The target is the flagellar basal-body rod protein FlgC from Alkalibacterium.

Target sequence: MSIFNSMQINASGLTLERFKLDTVSTNIANVNTTRTADGEGPYIKQTVEFEEALKRMSGGLNGERAARSAGVRITGLEADPGNVRIVFEPNHPDADEDGYVVYPNVDMADEMVDMMTAIRTYDANVTAINSSKDMLKRALEIGRQG

Starting minibinder sequence: SPFSPEDLETMRKTRSRIQTLIELLEEIAEETDSPEDKEALKQEITQLKKLVQFISKILEENQ

Predicted starting complex, target first:
């Protein structure tokens, strides 16, 4: 659980953008993963479900004790055949009987745009927090009174 | 390199500001008496350091 969530100051901006950056990082790391350790198929591109992230940042069930503190529900688990790229590579270890390999449909240009968008939004939130050290200290001390 | 010079500069500035936030949180963690608050601050600092590492890796690969 992020301490910013308990303070409800810029928490939705920082938490959401960090999840977006983690997702981009994972997609980039797996751009050529044709076989996952637990599956027979390629890595499936992950996307952040906006409503799920917002519910967590808003305190979950009643704003007091967030029931689901740090999960992201991955909507990329929808079976979408368009989320793969099929390439003829008969010598590839993961090639099928016809010589085709299935790659994740991760578009690096899209991931980089998403990364830069998230970085710029994160920067604005951090700049606001850094320019108000006294507000940051007071906001964090609210959790101590608990 | 797929990133423009402006993108890379934005990454450098954002990384620097995150490092400043880490320093502020570390200072607050030293001043905090509550073990629960101190642990929560350390966990947040750890996550911010991972973000710094990610940005640094991208910058190194695109210098």
């Amino acid at each position: 659980m992020s301490i910013f969530n308990s303070m409800q100051i810029n928490a939705s901006g920082l938490t959401l953008e960090r999840f977006k950056l983690d997702t981009v990082s994972t997609n980039i790391a797996n751009v050529n993963t044709t076989r996952t350790a637990d599956g027979e198929g390629p890595y499936i591109k992950q996307t952040v479900e906006f409503e799920e992230a917002l519910k967590r940042m808003s305190g979950g069930l009643n704003g007091e004790r967030a029931a689901r503190s740090a999960g992201v529900r991955i909507t990329g688990l929808e079976a979408d055949p368009g989320n793969v790229r099929i390439v003829f590579e008969p010598n590839h270890p993961d090639a099928d009987e016809d010589g085709y390999v299935v790659y994740p449909n991760v578009d690096m240009a899209d991931e980089m745009v998403d990364m830069m968008t998230a970085i710029r939004t994160y920067d604005a939130n951090v700049t606001a927090i850094n320019s108000s050290k006294d507000m940051l200290k007071r906001a964090l001390e609210i959790g101590r009174q608990g | 390199s797929p990133f423009s010079p402006e993108d890379l500069e934005t990454m450098r500035k954002t990384r620097s500001r995150i490092q400043t936030l880490i320093e502020l949180l570390e200072e607050i963690a030293e001043e905090t008496d509550s073990p629960e608050d101190k642990e929560a601050l350390k966990q947040e600092i750890t996550q911010l350091k991972k973000l710094v590492q990610f940005i640094s890796k991208i910058l190194e690969e695109n210098q």

All structures and binding effects described here are computed predictions, not experimental measurements.

The first design carries p.Ile28Leu in binder helix 1, where isoleucine rests against target Leu136, Lys137 and Leu140. The variant shows poorer predicted binding, so the starting binder remains the incumbent. Leucine gives up those contacts and only grazes target Lys133. The two side chains are the same size, so the different branching probably fits less well in this pose.

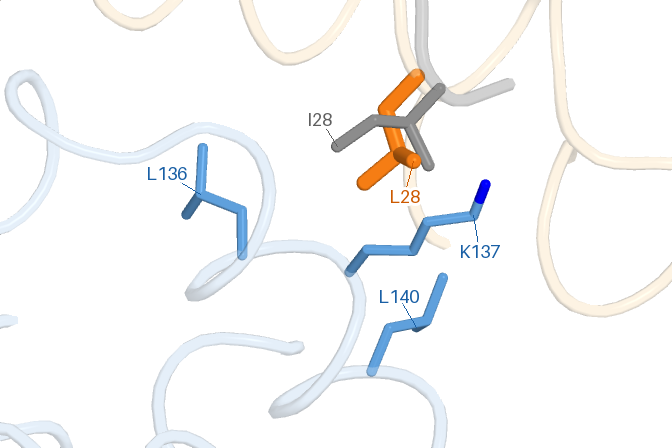
The p.Ile28Leu substitution, with the old side chain in gray, the new one in orange, and target Leu136, Lys137 and Leu140 in blue. Dashes in these pictures mark polar contacts in a single prediction; the text goes by what most predictions agree on, which may be fewer bonds.

A turn earlier, p.Leu24Phe replaces a leucine lying against target Lys133 and Leu136. This binder is predicted to underperform the incumbent. The ring keeps both contacts and adds target Lys137, but binder Thr20 loses target Asn130. The extra bulk may shift the helix enough to loosen neighbouring packing.

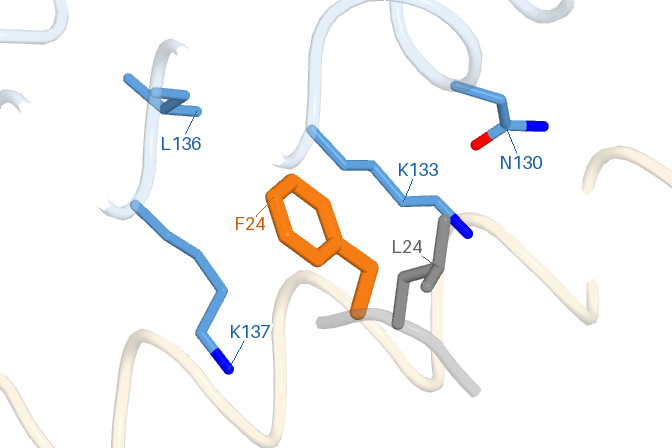
Position 24 with p.Leu24Phe, beside target Asn130, Lys133, Leu136 and Lys137.

In helix 2, p.Leu48Asn replaces a leucine that only brushes target Tyr122. Predicted affinity goes up, and this design becomes the incumbent. Asparagine hydrogen-bonds to Tyr122, while binder Ile28 loses target Leu140 and binder Leu51 loses target Leu21. A polar partner for the tyrosine appears to be worth more than a marginal hydrophobic touch, even with those losses.

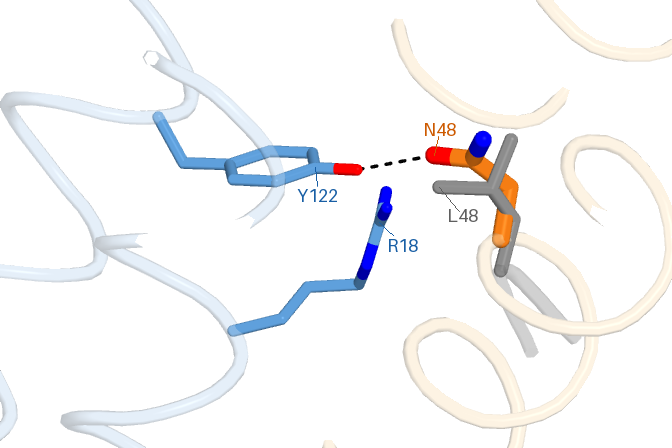
The p.Leu48Asn site with target Arg18 and Tyr122.

Near the start of helix 1, binder Asp7 lies against target Met116 and forms a salt bridge with target Arg120. Swapped into the incumbent, p.Asp7Leu impairs modelled binding. Leucine keeps the Met116 contact but cannot pair with the arginine, which turns to binder Glu6. Binder Phe3 and Met11 both lose Met116, and Met11 picks up target Met115. The replacement salt bridge apparently does not make up for the original and its surrounding packing.

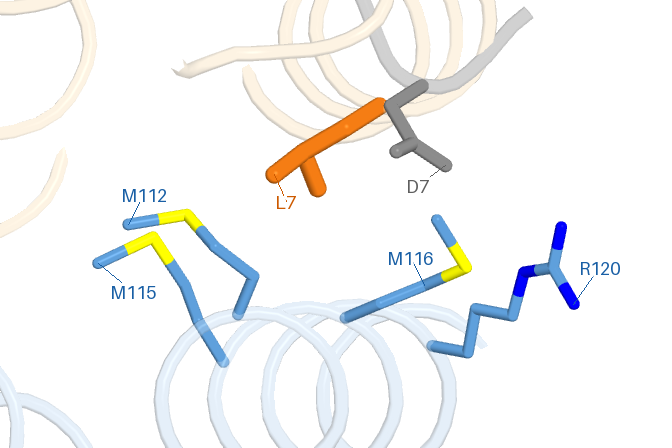
Target Met112, Met115, Met116 and Arg120 around p.Asp7Leu.

The next design tries p.Ile28Leu with Asn48 in place, where the isoleucine touches only target Leu136 and Lys137. The variant shows essentially unchanged predicted binding and is not kept. Leucine makes only glancing contact with target Met7 and Lys133. With the Leu140 contact already gone, there may be less to lose than in the starting binder.

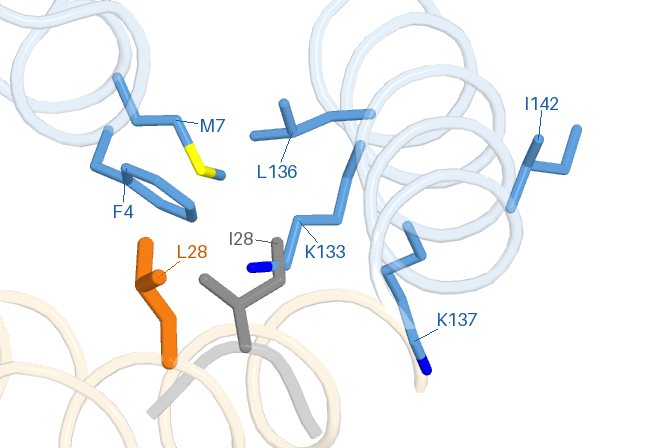
The p.Ile28Leu substitution in the Asn48 background, with target Met7, Lys133, Leu136 and Lys137.

The substitution p.Ser34Gly falls in the loop between the binder's helices, where serine has no lasting contact with the target. The resulting binder roughly matches the incumbent in predicted binding. Glycine makes no lasting contact either, though binder Leu51 regains target Leu21. This loop position seems to contribute little, and serine stays.

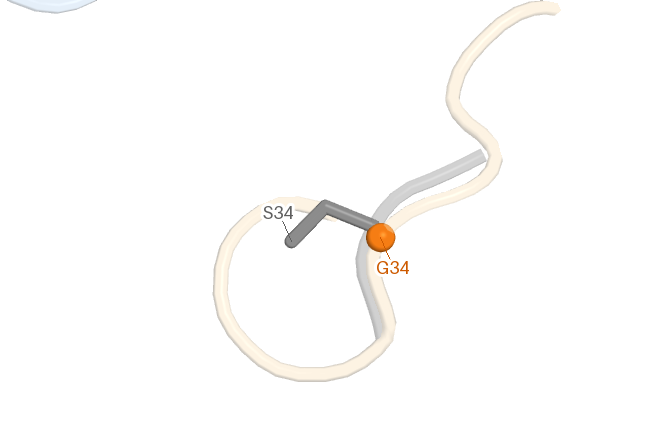
The p.Ser34Gly site, with the old binder laid onto the new pose and no target residue near enough to draw.

With p.Ile28Ala, the side chain resting on target Leu136 and Lys137 shrinks to a methyl group. Predicted affinity is about flat, and the incumbent stands. Alanine has no steady target contact, which suggests that the isoleucine's packing adds little in this background.

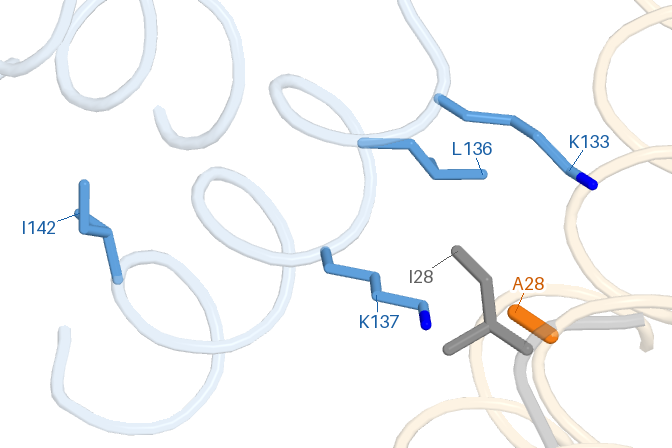
Position 28 with p.Ile28Ala, near target Lys133, Leu136 and Lys137.

The substitution p.Asp7Ile again replaces the aspartate that touches target Met116 and pairs with target Arg120. Introduced into the incumbent, it severely impairs predicted binding. Isoleucine keeps Met116, but the salt bridge disappears and binder Phe3 loses Met116. New contacts from binder Met11 to target Met115 and from binder Leu51 to target Leu21 do not compensate. Both hydrophobic replacements point to a need for the acid, and the larger penalty here may reflect that Glu6 does not step in.

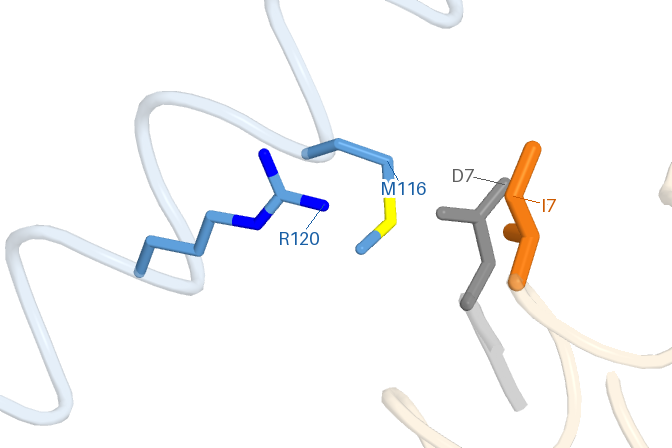
The p.Asp7Ile site with target Met116 and Arg120.

In helix 1, p.Glu27Gln removes the charge from a glutamate that forms a salt bridge with target Lys133. The variant shows about the same computed binding and is not carried forward. Glutamine hydrogen-bonds to target Lys137 instead. With two flexible lysines nearby, one polar interaction can probably stand in for another.

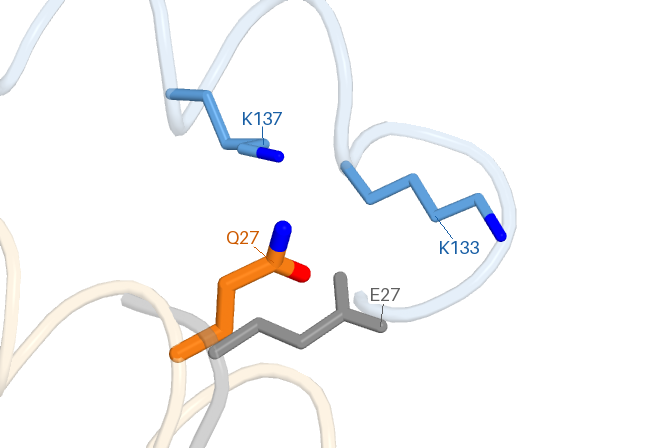
Target Lys133 and Lys137 beside p.Glu27Gln.

Binder Thr14, in the middle of helix 1, sits against target Ile119 and Asp123. A binder carrying p.Thr14Glu is predicted to underperform the incumbent by a wide margin. No reliable bound arrangement emerges, so its contacts cannot be read. A longer, negatively charged side chain would plausibly crowd Ile119 and repel Asp123.

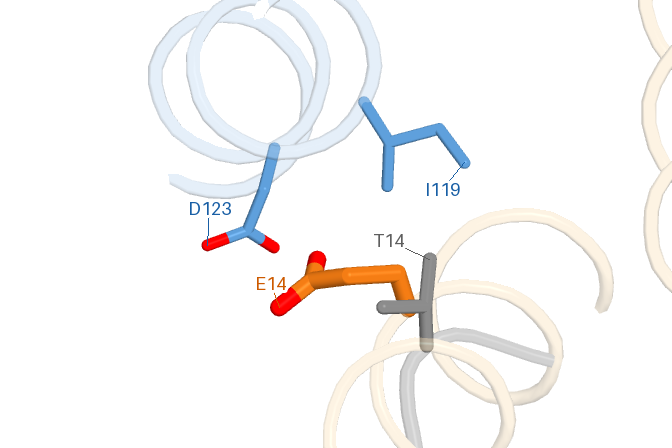
Position 14 with p.Thr14Glu, alongside target Ile119 and Asp123.

Two turns further on, p.Leu21Ala shortens a binder leucine that contacts target Val126 and Leu136. Predicted affinity drops sharply, and the complex cannot be modelled with confidence. The leucine is probably a hydrophobic anchor, filling space that alanine leaves empty.

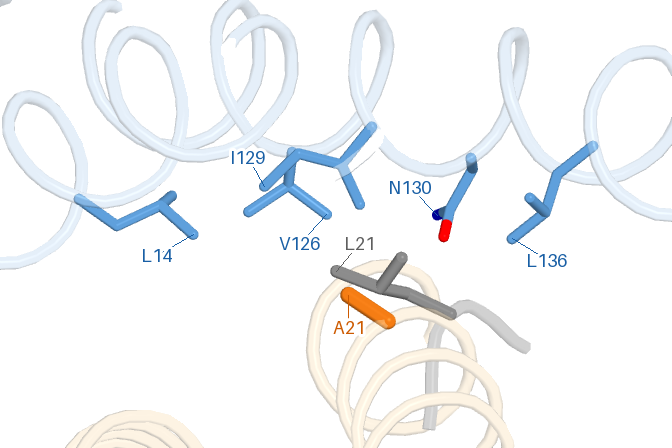
The p.Leu21Ala site among target Leu14, Val126, Ile129, Asn130 and Leu136.

Binder Leu25, also in helix 1, touches target Leu136. Swapped into the incumbent, p.Leu25Phe boosts predicted binding, and the new incumbent carries both Phe25 and Asn48. The ring lies against target Met7 and Ile129, and binder Glu31 gains contact with target Leu140. The larger hydrophobic side chain seems to fill a nonpolar recess between two target helices more fully than leucine does.

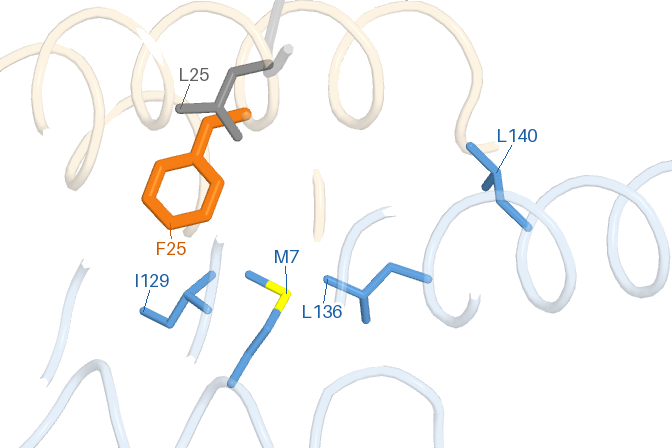
Target Met7, Ile129, Leu136 and Leu140 around p.Leu25Phe.

In helix 2, p.Glu44Ser replaces the glutamate that forms a salt bridge with target Arg18. The variant shows weaker predicted binding. Serine has no sustained target contact. Binder Gln47 gains a hydrogen bond to Arg18, and binder Leu51 and Phe54 pick up target Leu21 and Met115 respectively, but these gains apparently fall short of replacing the charge pair.

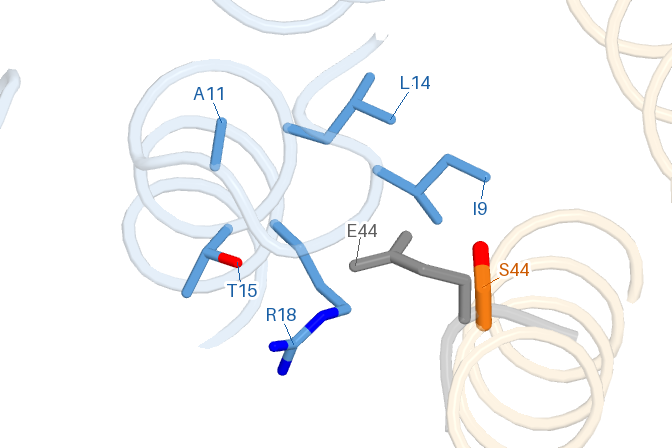
The p.Glu44Ser site with target Ala11, Leu14, Thr15 and Arg18.

The substitution p.Ile28Leu returns in the Phe25 background, where isoleucine contacts target Leu136 and Leu140. This binder about matches the incumbent in modelled binding, so isoleucine stays. Leucine holds both contacts and adds target Ile3 and Lys137, while binder Glu31 gains a salt bridge to Lys137 and a backbone hydrogen bond with target Arg144. The added contacts bring no clear benefit, consistent with a position whose contribution is limited and depends on its surroundings.

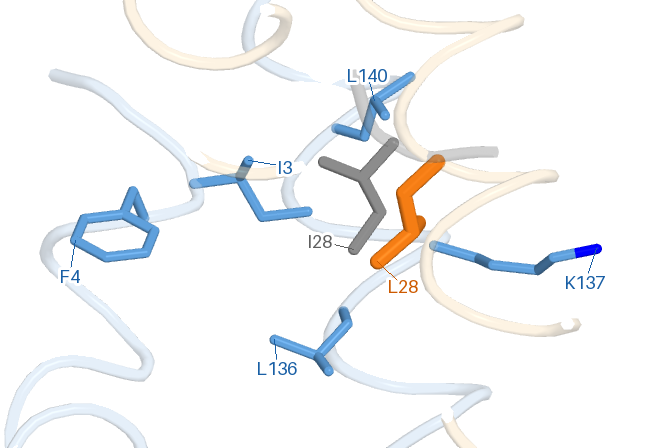
The p.Ile28Leu substitution in the Phe25 background, with target Ile3, Phe4, Leu136, Lys137 and Leu140.

In helix 1, p.Ile18Met changes a side chain that rests on target Tyr122. Predicted affinity goes down. Methionine still touches the tyrosine, and binder Glu44, Leu51 and Phe54 gain contacts with target Phe4, Leu21 and Met115 respectively. The contacts do not explain the decline, though a flexible methionine may cost more to hold in place than a compact isoleucine.

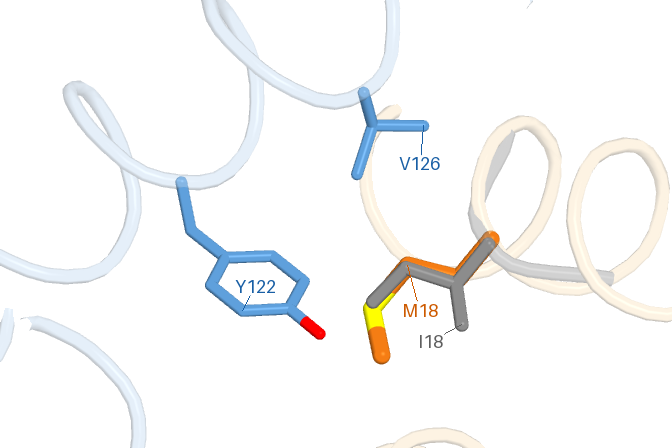
Target Tyr122 and Val126 beside p.Ile18Met.

At the end of helix 1, binder Glu31 touches target Leu140 and forms a salt bridge with target Arg144. Placed in the incumbent, p.Glu31Lys does not appreciably alter predicted binding and is not kept. Lysine loses both interactions but has a backbone hydrogen bond with Arg144. Tolerance of a charge reversal suggests that this peripheral salt bridge matters little.

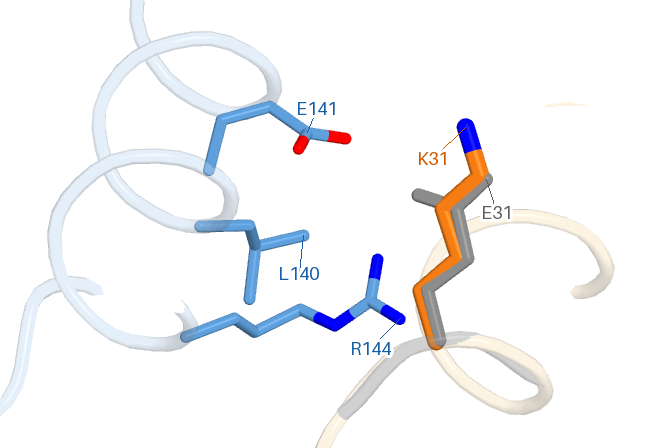
The p.Glu31Lys site with target Leu140, Glu141 and Arg144.

In the adjoining loop, p.Thr32Asn replaces a threonine that just skims target Leu140. The variant shows no real change in predicted binding, and the incumbent stands. Asparagine has no persistent target contact, and binder Glu31 also loses Leu140. Packing at this edge appears dispensable.

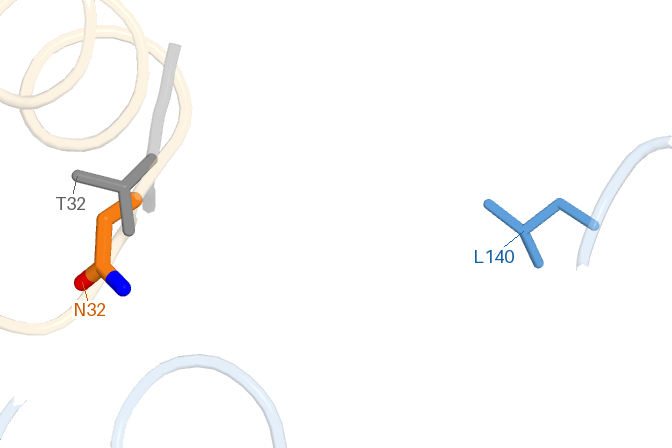
Position 32 with p.Thr32Asn, near target Leu140.

The substitution p.Phe25Lys puts a charged side chain in place of the binder ring that contacts target Met7 and Ile129. This binder is predicted to fall far below the incumbent, and no dependable bound pose is found. Burying a charge among nonpolar residues is the likely cost, which fits a site that accepts leucine and prefers phenylalanine.

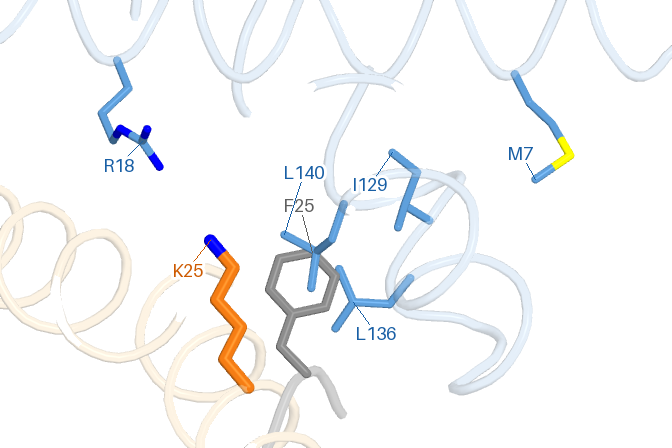
The p.Phe25Lys site among target Met7, Arg18, Ile129, Leu136 and Leu140.

The best design overall carries p.Leu25Phe and p.Leu48Asn. It is predicted to bind far better than the starting binder, and its interface is modelled with confidence.

Final sequence: SPFSPEDLETMRKTRSRIQTLIELFEEIAEETDSPEDKEALKQEITQNKKLVQFISKILEENQ

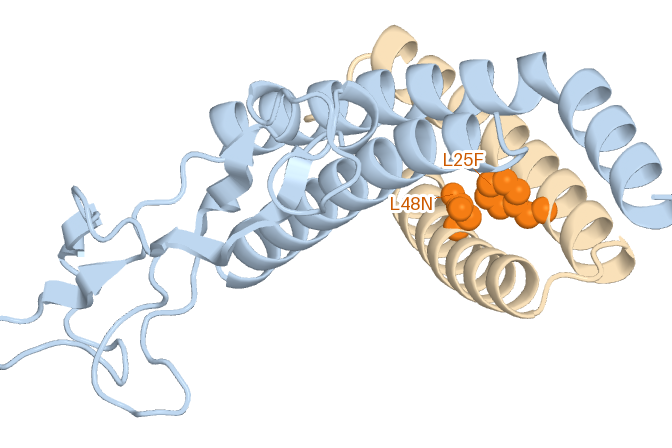
The final complex, with the target in pale blue, the binder in pale orange, and the substituted side chains Phe25 and Asn48 as orange spheres.

For this target, the predictions favor a hydrophobic core along binder helix 1. Position 21 wants the bulk of leucine, which in the final design meets target Val126, Ile129 and Asn130, and position 25 wants a large nonpolar ring against target Met7 and Ile129. Around them, the predictions favor a compact, uncharged threonine at 14 beside target Ile119 and Asp123, isoleucine at 18 on target Tyr122, and leucine at 24 against target Lys133.

Three polar pairings appear to support that core: binder Asp7 with target Arg120, binder Glu44 with target Arg18, and binder Asn48 with target Tyr122. Binder Phe3, Thr10 and Met11 also cover target Met116, and binder Arg17 pairs with target Asp123, but these positions are untested. Binder positions 27, 31, 32 and 34 tolerate the substitutions tried, as does 28 once Asn48 is present, though none offers a gain.

The predictions argue against removing the acids at binder positions 7 and 44, placing charge at 14 or 25, shrinking 21, enlarging 24, or putting methionine at 18. Extra contacts alone are a poor guide, since several designs gain them and still show unchanged or weaker predicted binding.